Side-chain replacements in a nanobody against a DUF6916 protein

The site posed a problem of mixed chemistry. Its strands and adjoining loops placed methionine, valine and isoleucine, which suit nonpolar partners, among glutamines and charged residues, which are costly to bury without hydrogen bonds. The target was a DUF6916 domain-containing protein from Skermanella stibiiresistens, possibly a single domain of it, and the binder was a nanobody (VHH). All structures and effects on binding described here came from computation, not experiment.

Target sequence: MGVMMICEVVEIDYFQKQIGNIFMAQIGMEQVELRLIRIKEEVRGPRSTRTPFTLTFANPRDDERLERGRYDLVSEEGRKFQEVNLAPQAVRGQIQTYVAFFR

Starting nanobody: QVQLVESGGGLVQAGGSLRLSCAASRRIISGYNMAWFRQAPGKEREFVAKITPFKGTTTYGDSVKGRFTISRDNAEYLVYLQMDSLKPEDTAVYYCAANSVFYDTITTETPAYWGQGTQVTVSS

Residues are numbered sequentially along each chain, not by an antibody scheme. Each round altered the binder and was compared with the baseline, the best design up to that point.

Round 1. Alanine in place of Ser100, in CDR3, was predicted to benefit binding. The serine had hydrogen-bonded to target Gln31, whereas alanine packed against it, suggesting that a small nonpolar group suited this spot better than a hydroxyl. Elsewhere, binder Arg26 replaced Arg27 near the like-charged target Arg61, and binder Phe102 lost contact with target Met24 and Ala25. The variant became the baseline.

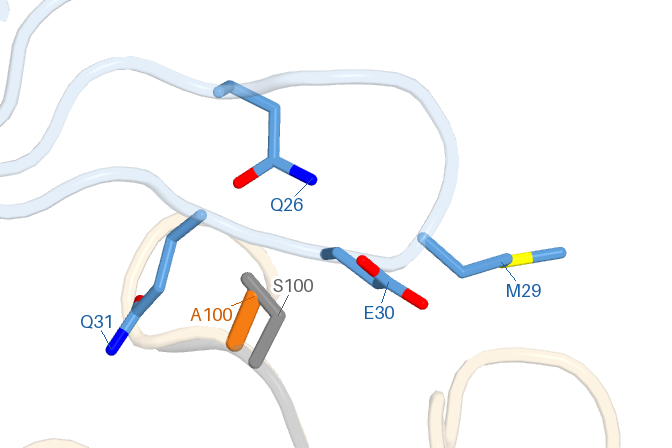
Alanine in place of Ser100 near target Gln26, Met29, Glu30 and Gln31, with the old side chain gray, the new one orange and target residues blue. In every panel, a dashed line is a polar contact in that particular model; the text follows the consensus of the predictions, so the two can differ.

Round 2. With leucine in place of Gly31, in CDR1, the binder was expected to bind far more loosely. The glycine backbone had hydrogen-bonded to target Gln31, and the variant could not be docked with confidence. A side chain may have crowded this close approach or disfavored a backbone shape open to glycine.

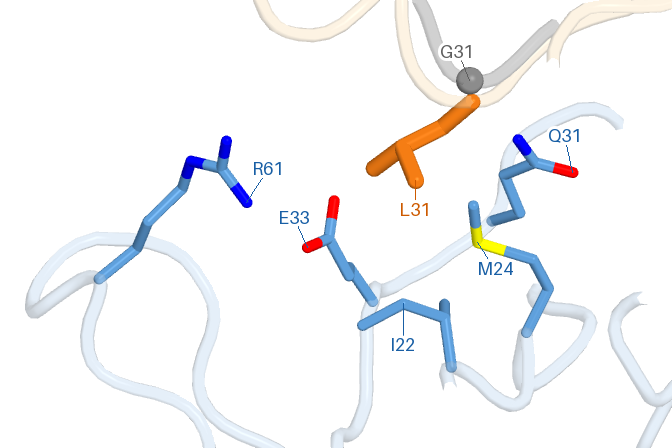
Leucine in place of Gly31, overlaid on the earlier pose, with target Ile22, Met24, Gln31, Glu33 and Arg61.

Round 3. Serine in place of Asp104, in CDR3, left the baseline with a large advantage in predicted binding. The aspartate had formed a salt bridge with target Lys80, which a short, neutral serine could not reproduce. No reliable binding mode emerged, probably because that charge pair helped to position the loop.

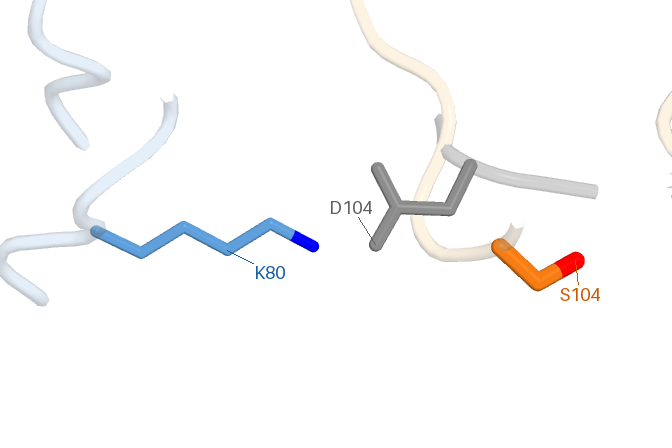
Serine in place of Asp104, overlaid on the earlier pose, with target Lys80.

Round 4. For tryptophan in place of Val101, in CDR3, the computed binding outlook was strongly negative. Valine had rested against target Met24 and Val74 while its backbone hydrogen-bonded to target Gln31. The variant's placement was uncertain, and the indole was plausibly too bulky to fit there with the backbone bond intact.

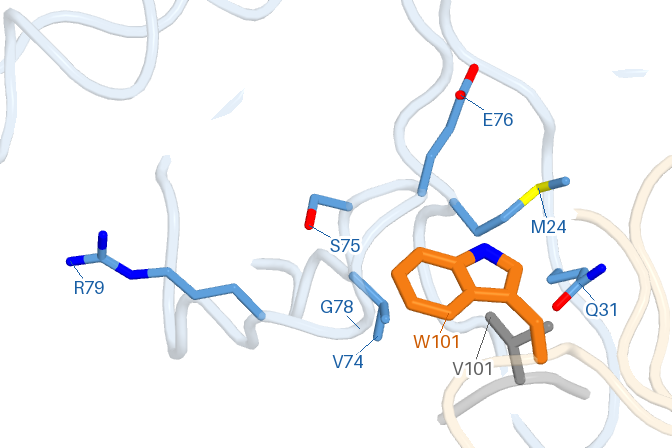
Tryptophan in place of Val101, overlaid on the earlier pose, with target Met24, Gln31, Val74, Ser75 and Glu76.

Round 5. With valine in place of Ala112, in CDR3, the modelled interaction was heavily disfavored. The alanine had lain against target Met29 and Glu30, and the variant had no dependable pose. The space may have accommodated a methyl group but not a branched side chain.

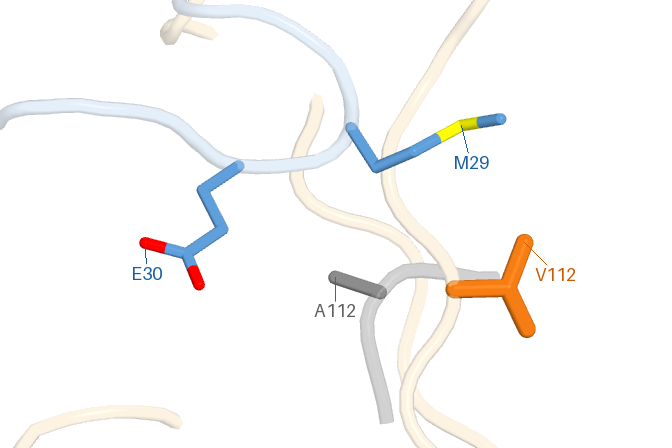
Valine in place of Ala112, overlaid on the earlier pose, with target Met29 and Glu30.

Round 6. Following the introduction of valine in place of Tyr103, in CDR3, predicted binding was greatly reduced. Tyrosine had packed on target Met29 and hydrogen-bonded to the backbone of target Gly28, whereas valine, apparently too short, made no lasting contact. Binder Val101 gained packing on target Gln31, and binder Phe102 on target Met24 and Ala25, but this did not compensate.

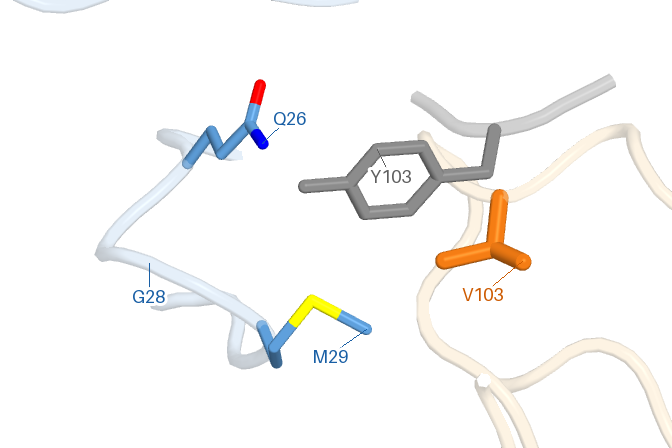
Valine in place of Tyr103, with target Gln26, Gly28 and Met29.

Round 7. Glutamate in place of Phe54, tryptophan in place of Tyr103 and tyrosine in place of Asp104 were together predicted to be highly detrimental. No trustworthy complex was obtained. The set put a negative charge where the CDR2 phenyl ring had covered target Ile22, Met24 and Glu76, enlarged the ring beside target Met29, and removed the salt bridge to target Lys80. Any of these could have been responsible.

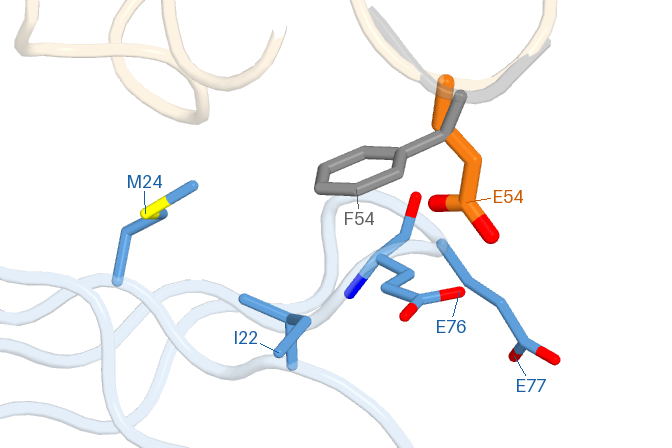
Glutamate in place of Phe54, overlaid on the earlier pose, with target Ile22, Met24, Glu76 and Glu77.

Round 8. With tryptophan in place of Phe102, in CDR3, the binder was expected to bind more tightly. Phenylalanine had packed on target Gln26, Asp72, Val74 and Lys80, with a backbone hydrogen bond to Lys80. Tryptophan kept all of this and also reached target Leu73 and Gln82, so the gain probably came from a broader ring covering more of the strand surface. The replacement was carried forward.

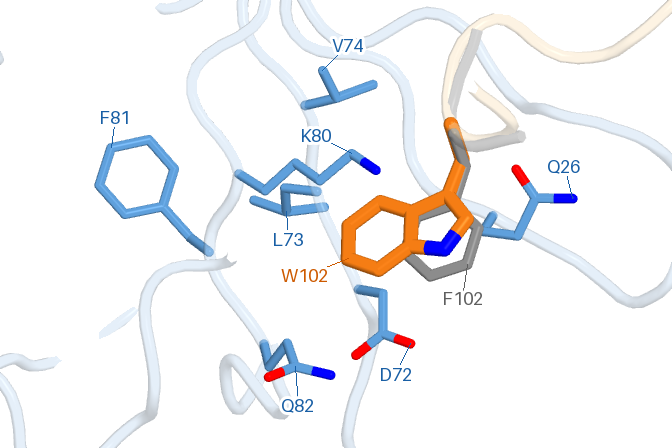
Tryptophan in place of Phe102, with target Gln26, Asp72, Leu73, Val74, Lys80, Phe81 and Gln82.

Round 9. Threonine in place of Ser30, in CDR1, roughly tied with the baseline in predicted binding. Both hydroxyl-bearing residues hydrogen-bonded to target Arg61, and the extra methyl seemed to add nothing. Serine was retained.

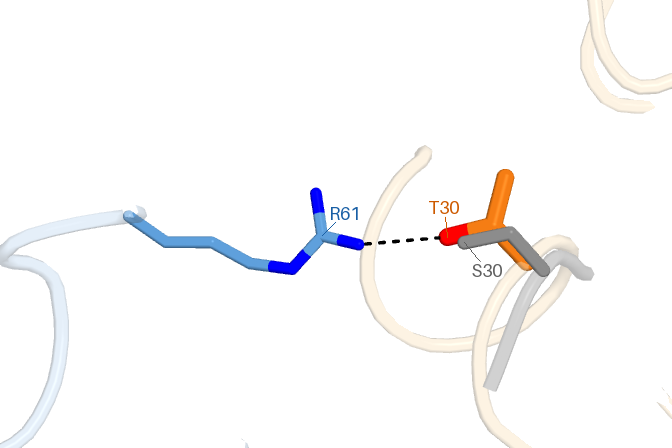
Threonine in place of Ser30, with target Arg61.

Round 10. For valine in place of Thr110, in CDR3, the predicted binding outlook was sharply negative. The variant lacked a credible pose, although threonine had only grazed target Met29, so the contacts did not explain the loss. Because the two residues are similar in shape, the hydroxyl may have mattered, perhaps in supporting the loop.

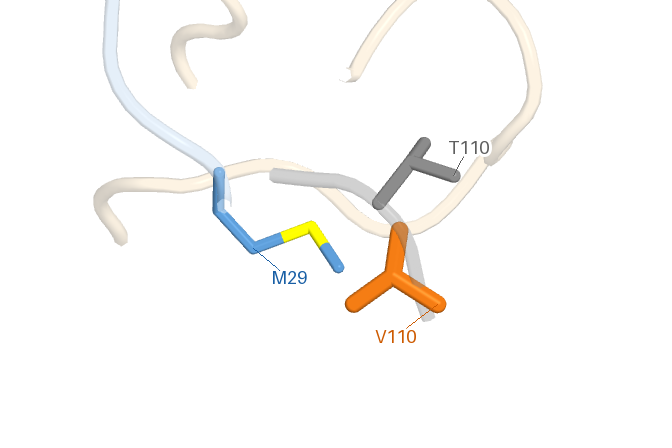
Valine in place of Thr110, overlaid on the earlier pose, with target Met29.

Round 11. With glutamine in place of Arg27, in CDR1, the computed interaction was strongly disfavored. In the baseline the arginine lay against target Asp63, and the variant could not be placed reliably. A long, positive side chain may have suited this acidic loop, which also carried target Glu64, despite the nearby target Arg61.

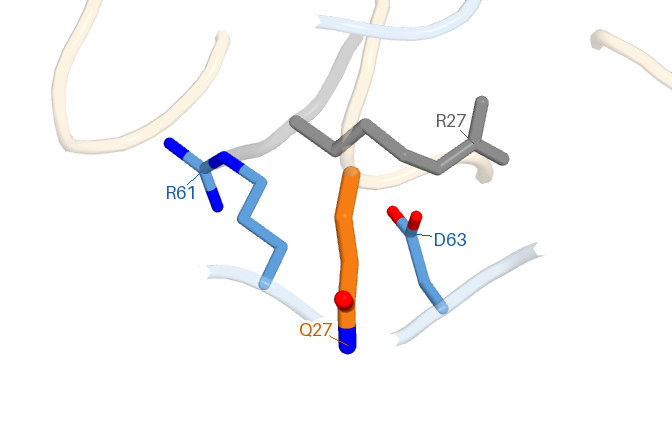
Glutamine in place of Arg27, with target Arg61 and Asp63.

Round 12. Following three CDR3 replacements, alanine in place of Asn99, isoleucine in place of Val101 and phenylalanine in place of Tyr103, predicted binding was enhanced. Position 99 had no persistent target contact before or after. Isoleucine preserved valine's packing on target Met24 and Val74 and its backbone bond to target Gln31. Phenylalanine kept the contact with target Met29 and added target Gln26. Binder Arg27 also gained a salt bridge with target Glu64, while nearing target Arg61. Closer nonpolar packing was a plausible cause, but no single replacement could be credited, and all three entered the baseline.

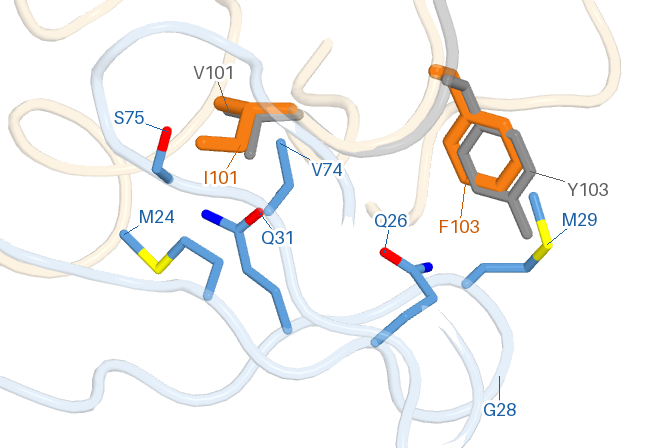
Isoleucine in place of Val101 and phenylalanine in place of Tyr103, with target Met24, Gln26, Gly28, Met29, Gln31 and Val74.

Round 13. Valine in place of Phe54, lysine in place of Thr110 and methionine in place of Tyr113 were jointly predicted to be very harmful to binding. The variant's pose was unresolved. It lacked the ring over target Ile22, Met24 and Glu76, carried a new charge near target Met29, and had lost the CDR3 tyrosine that packed on and hydrogen-bonded to target Glu30. These effects could not be separated.

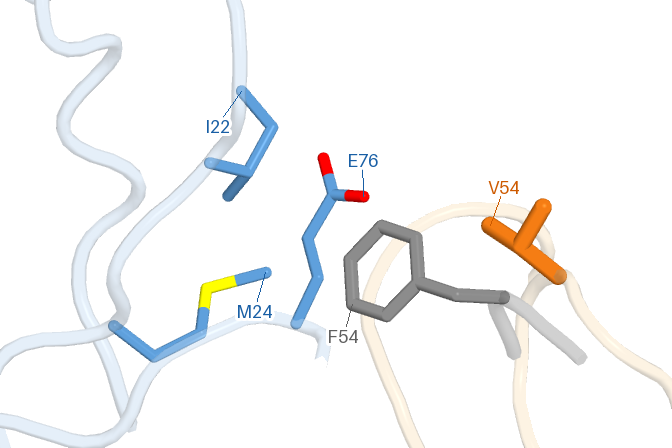
Valine in place of Phe54, overlaid on the earlier pose, with target Ile22, Met24 and Glu76.

Round 14. With arginine in place of Thr57, phenylalanine in place of Trp102 and tyrosine in place of Phe103, the binder was expected to bind more loosely. Position 57, in CDR2, made no steady contact as either residue. The smaller ring at 102 gave up target Asp72, Leu73 and Gln82, and Tyr103 only brushed target Gln26, Gly28 and Met29. The thinner packing agreed with rounds 8 and 12, although an effect of the arginine was not excluded.

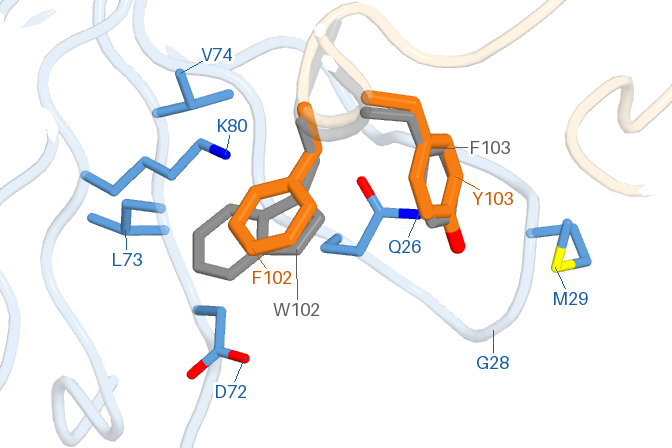
Phenylalanine in place of Trp102 and tyrosine in place of Phe103, with target Gln26, Gly28, Met29, Asp72, Leu73, Val74 and Lys80.

Round 15. Methionine in place of Phe103 gave the baseline a wide lead in modelled binding. The ring had packed on target Gln26 and Met29, whereas methionine scarcely reached Gln26 and lost Met29. Together with round 6, this suggested that the position needed a flat aromatic face and not merely a hydrophobic group.

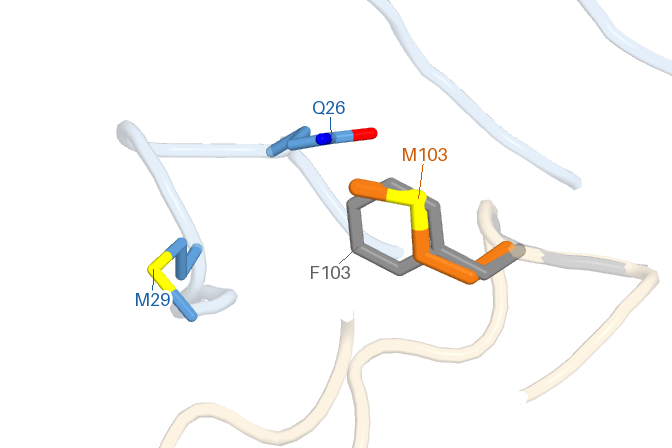
Methionine in place of Phe103, with target Gln26 and Met29.

Round 16. For isoleucine in place of Asp104, the computed binding outlook was very poor. The salt bridge to target Lys80 was no longer possible, and no convincing pose was found. Since a nonpolar residue fared as badly as polar serine had, the negative charge was probably what mattered.

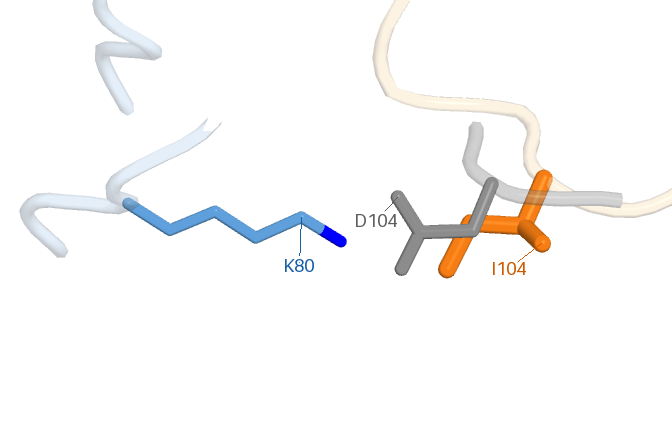
Isoleucine in place of Asp104, with target Lys80.

Round 17. With valine in place of Ala100, the predicted interaction was disfavored. Valine kept the packing on target Gln31 and added target Glu30, but its neighbors suffered. Binder Tyr32 lost its hydrogen bond to the target Gln31 backbone, binder Phe103 left target Gln26, and binder Ala112 left target Glu30. The larger side chain seemed to wedge the surfaces apart.

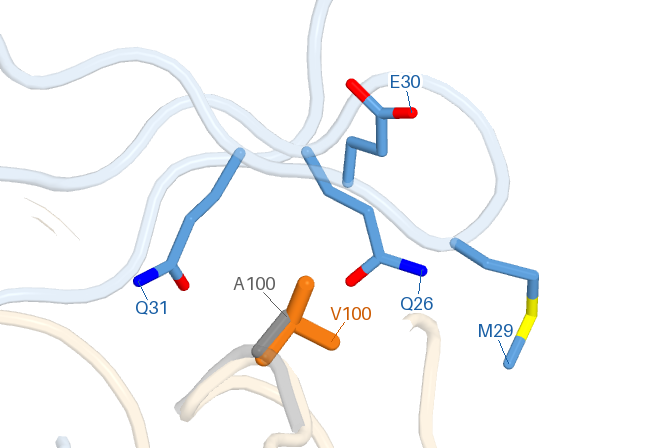
Valine in place of Ala100, with target Gln26, Met29, Glu30 and Gln31.

Round 18. Following the introduction of leucine in place of Tyr32, in CDR1, predicted binding fell steeply. Tyrosine had packed on target Gln31 and hydrogen-bonded to its backbone. Leucine offered neither a ring nor a hydroxyl, which may explain why the variant had no well-defined pose.

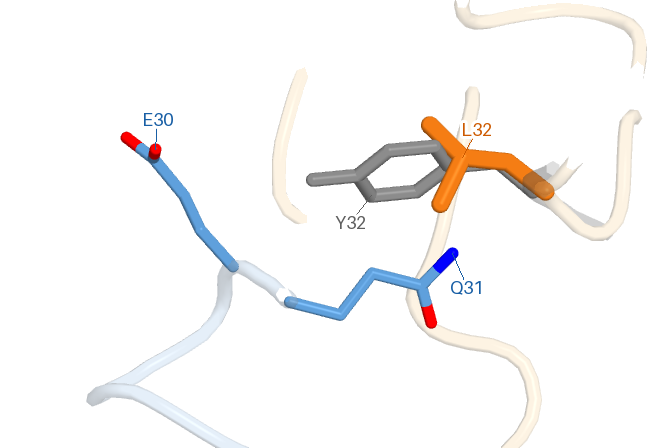
Leucine in place of Tyr32, overlaid on the earlier pose, with target Glu30 and Gln31.

Round 19. Leucine in place of Thr110 was predicted to be severely detrimental, and the variant could not be confidently positioned. As with valine, the threonine's marginal contact with target Met29 did not account for this. Both replacements removed the hydroxyl, again consistent with a structural role within CDR3.

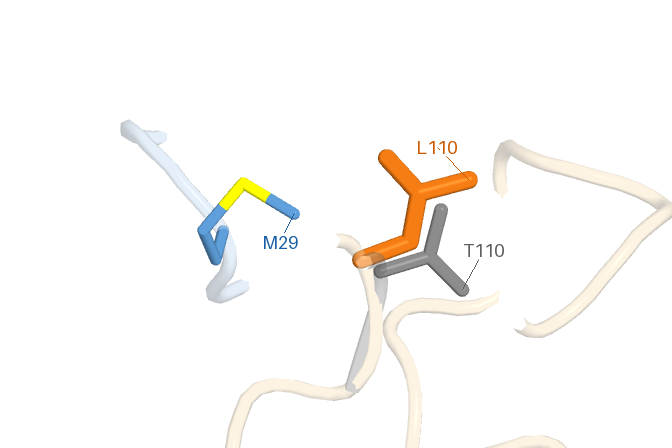
Leucine in place of Thr110, overlaid on the earlier pose, with target Met29.

The best design overall was that of round 12, which differed from the start by Ala99, Ala100, Ile101, Trp102 and Phe103. Its interface was modelled with confidence, and it was predicted to bind far better than the starting nanobody.

Final nanobody: QVQLVESGGGLVQAGGSLRLSCAASRRIISGYNMAWFRQAPGKEREFVAKITPFKGTTTYGDSVKGRFTISRDNAEYLVYLQMDSLKPEDTAVYYCAAAAIWFDTITTETPAYWGQGTQVTVSS

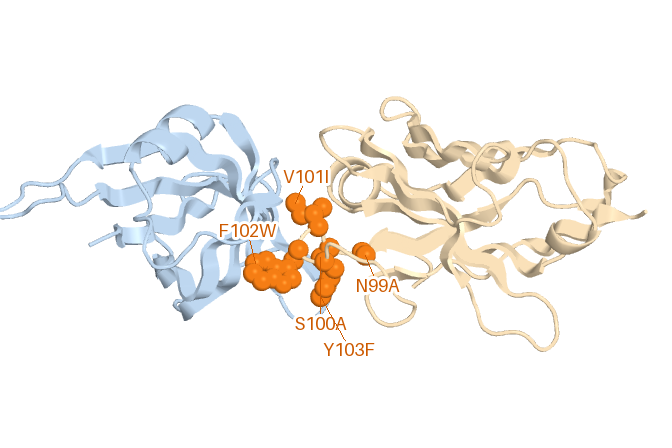
The final complex, with the target pale blue, the binder pale orange and side chains differing from the start as orange spheres.

The predictions favored an interface centered on binder positions 100 to 104, with each side chain sized to its spot. These were alanine at 100 against target Gln31, a medium branched residue at 101 over target Met24 and Val74, tryptophan at 102 across the strands bearing target Asp72 to Val74 and Lys80 to Gln82, a phenyl ring at 103 against target Gln26 and Met29, and aspartate at 104 paired with target Lys80.

Around this core, the predictions favored keeping binder Gly31 and Tyr32 at target Gln31, Arg27 by the acidic loop, Ala112 against target Met29 and Glu30, and Thr110 despite its slight contact. Serine and threonine served about equally at 30. Binder Phe54 and Tyr113 also remained at the interface, but were changed only in combinations, so the case for them was weaker. The changes to avoid, on these predictions, were added bulk at 31, 100 or 112, a large ring at 101, loss of the ring at 32 or 103, loss of the charge at 27 or 104, and a nonpolar residue at 110.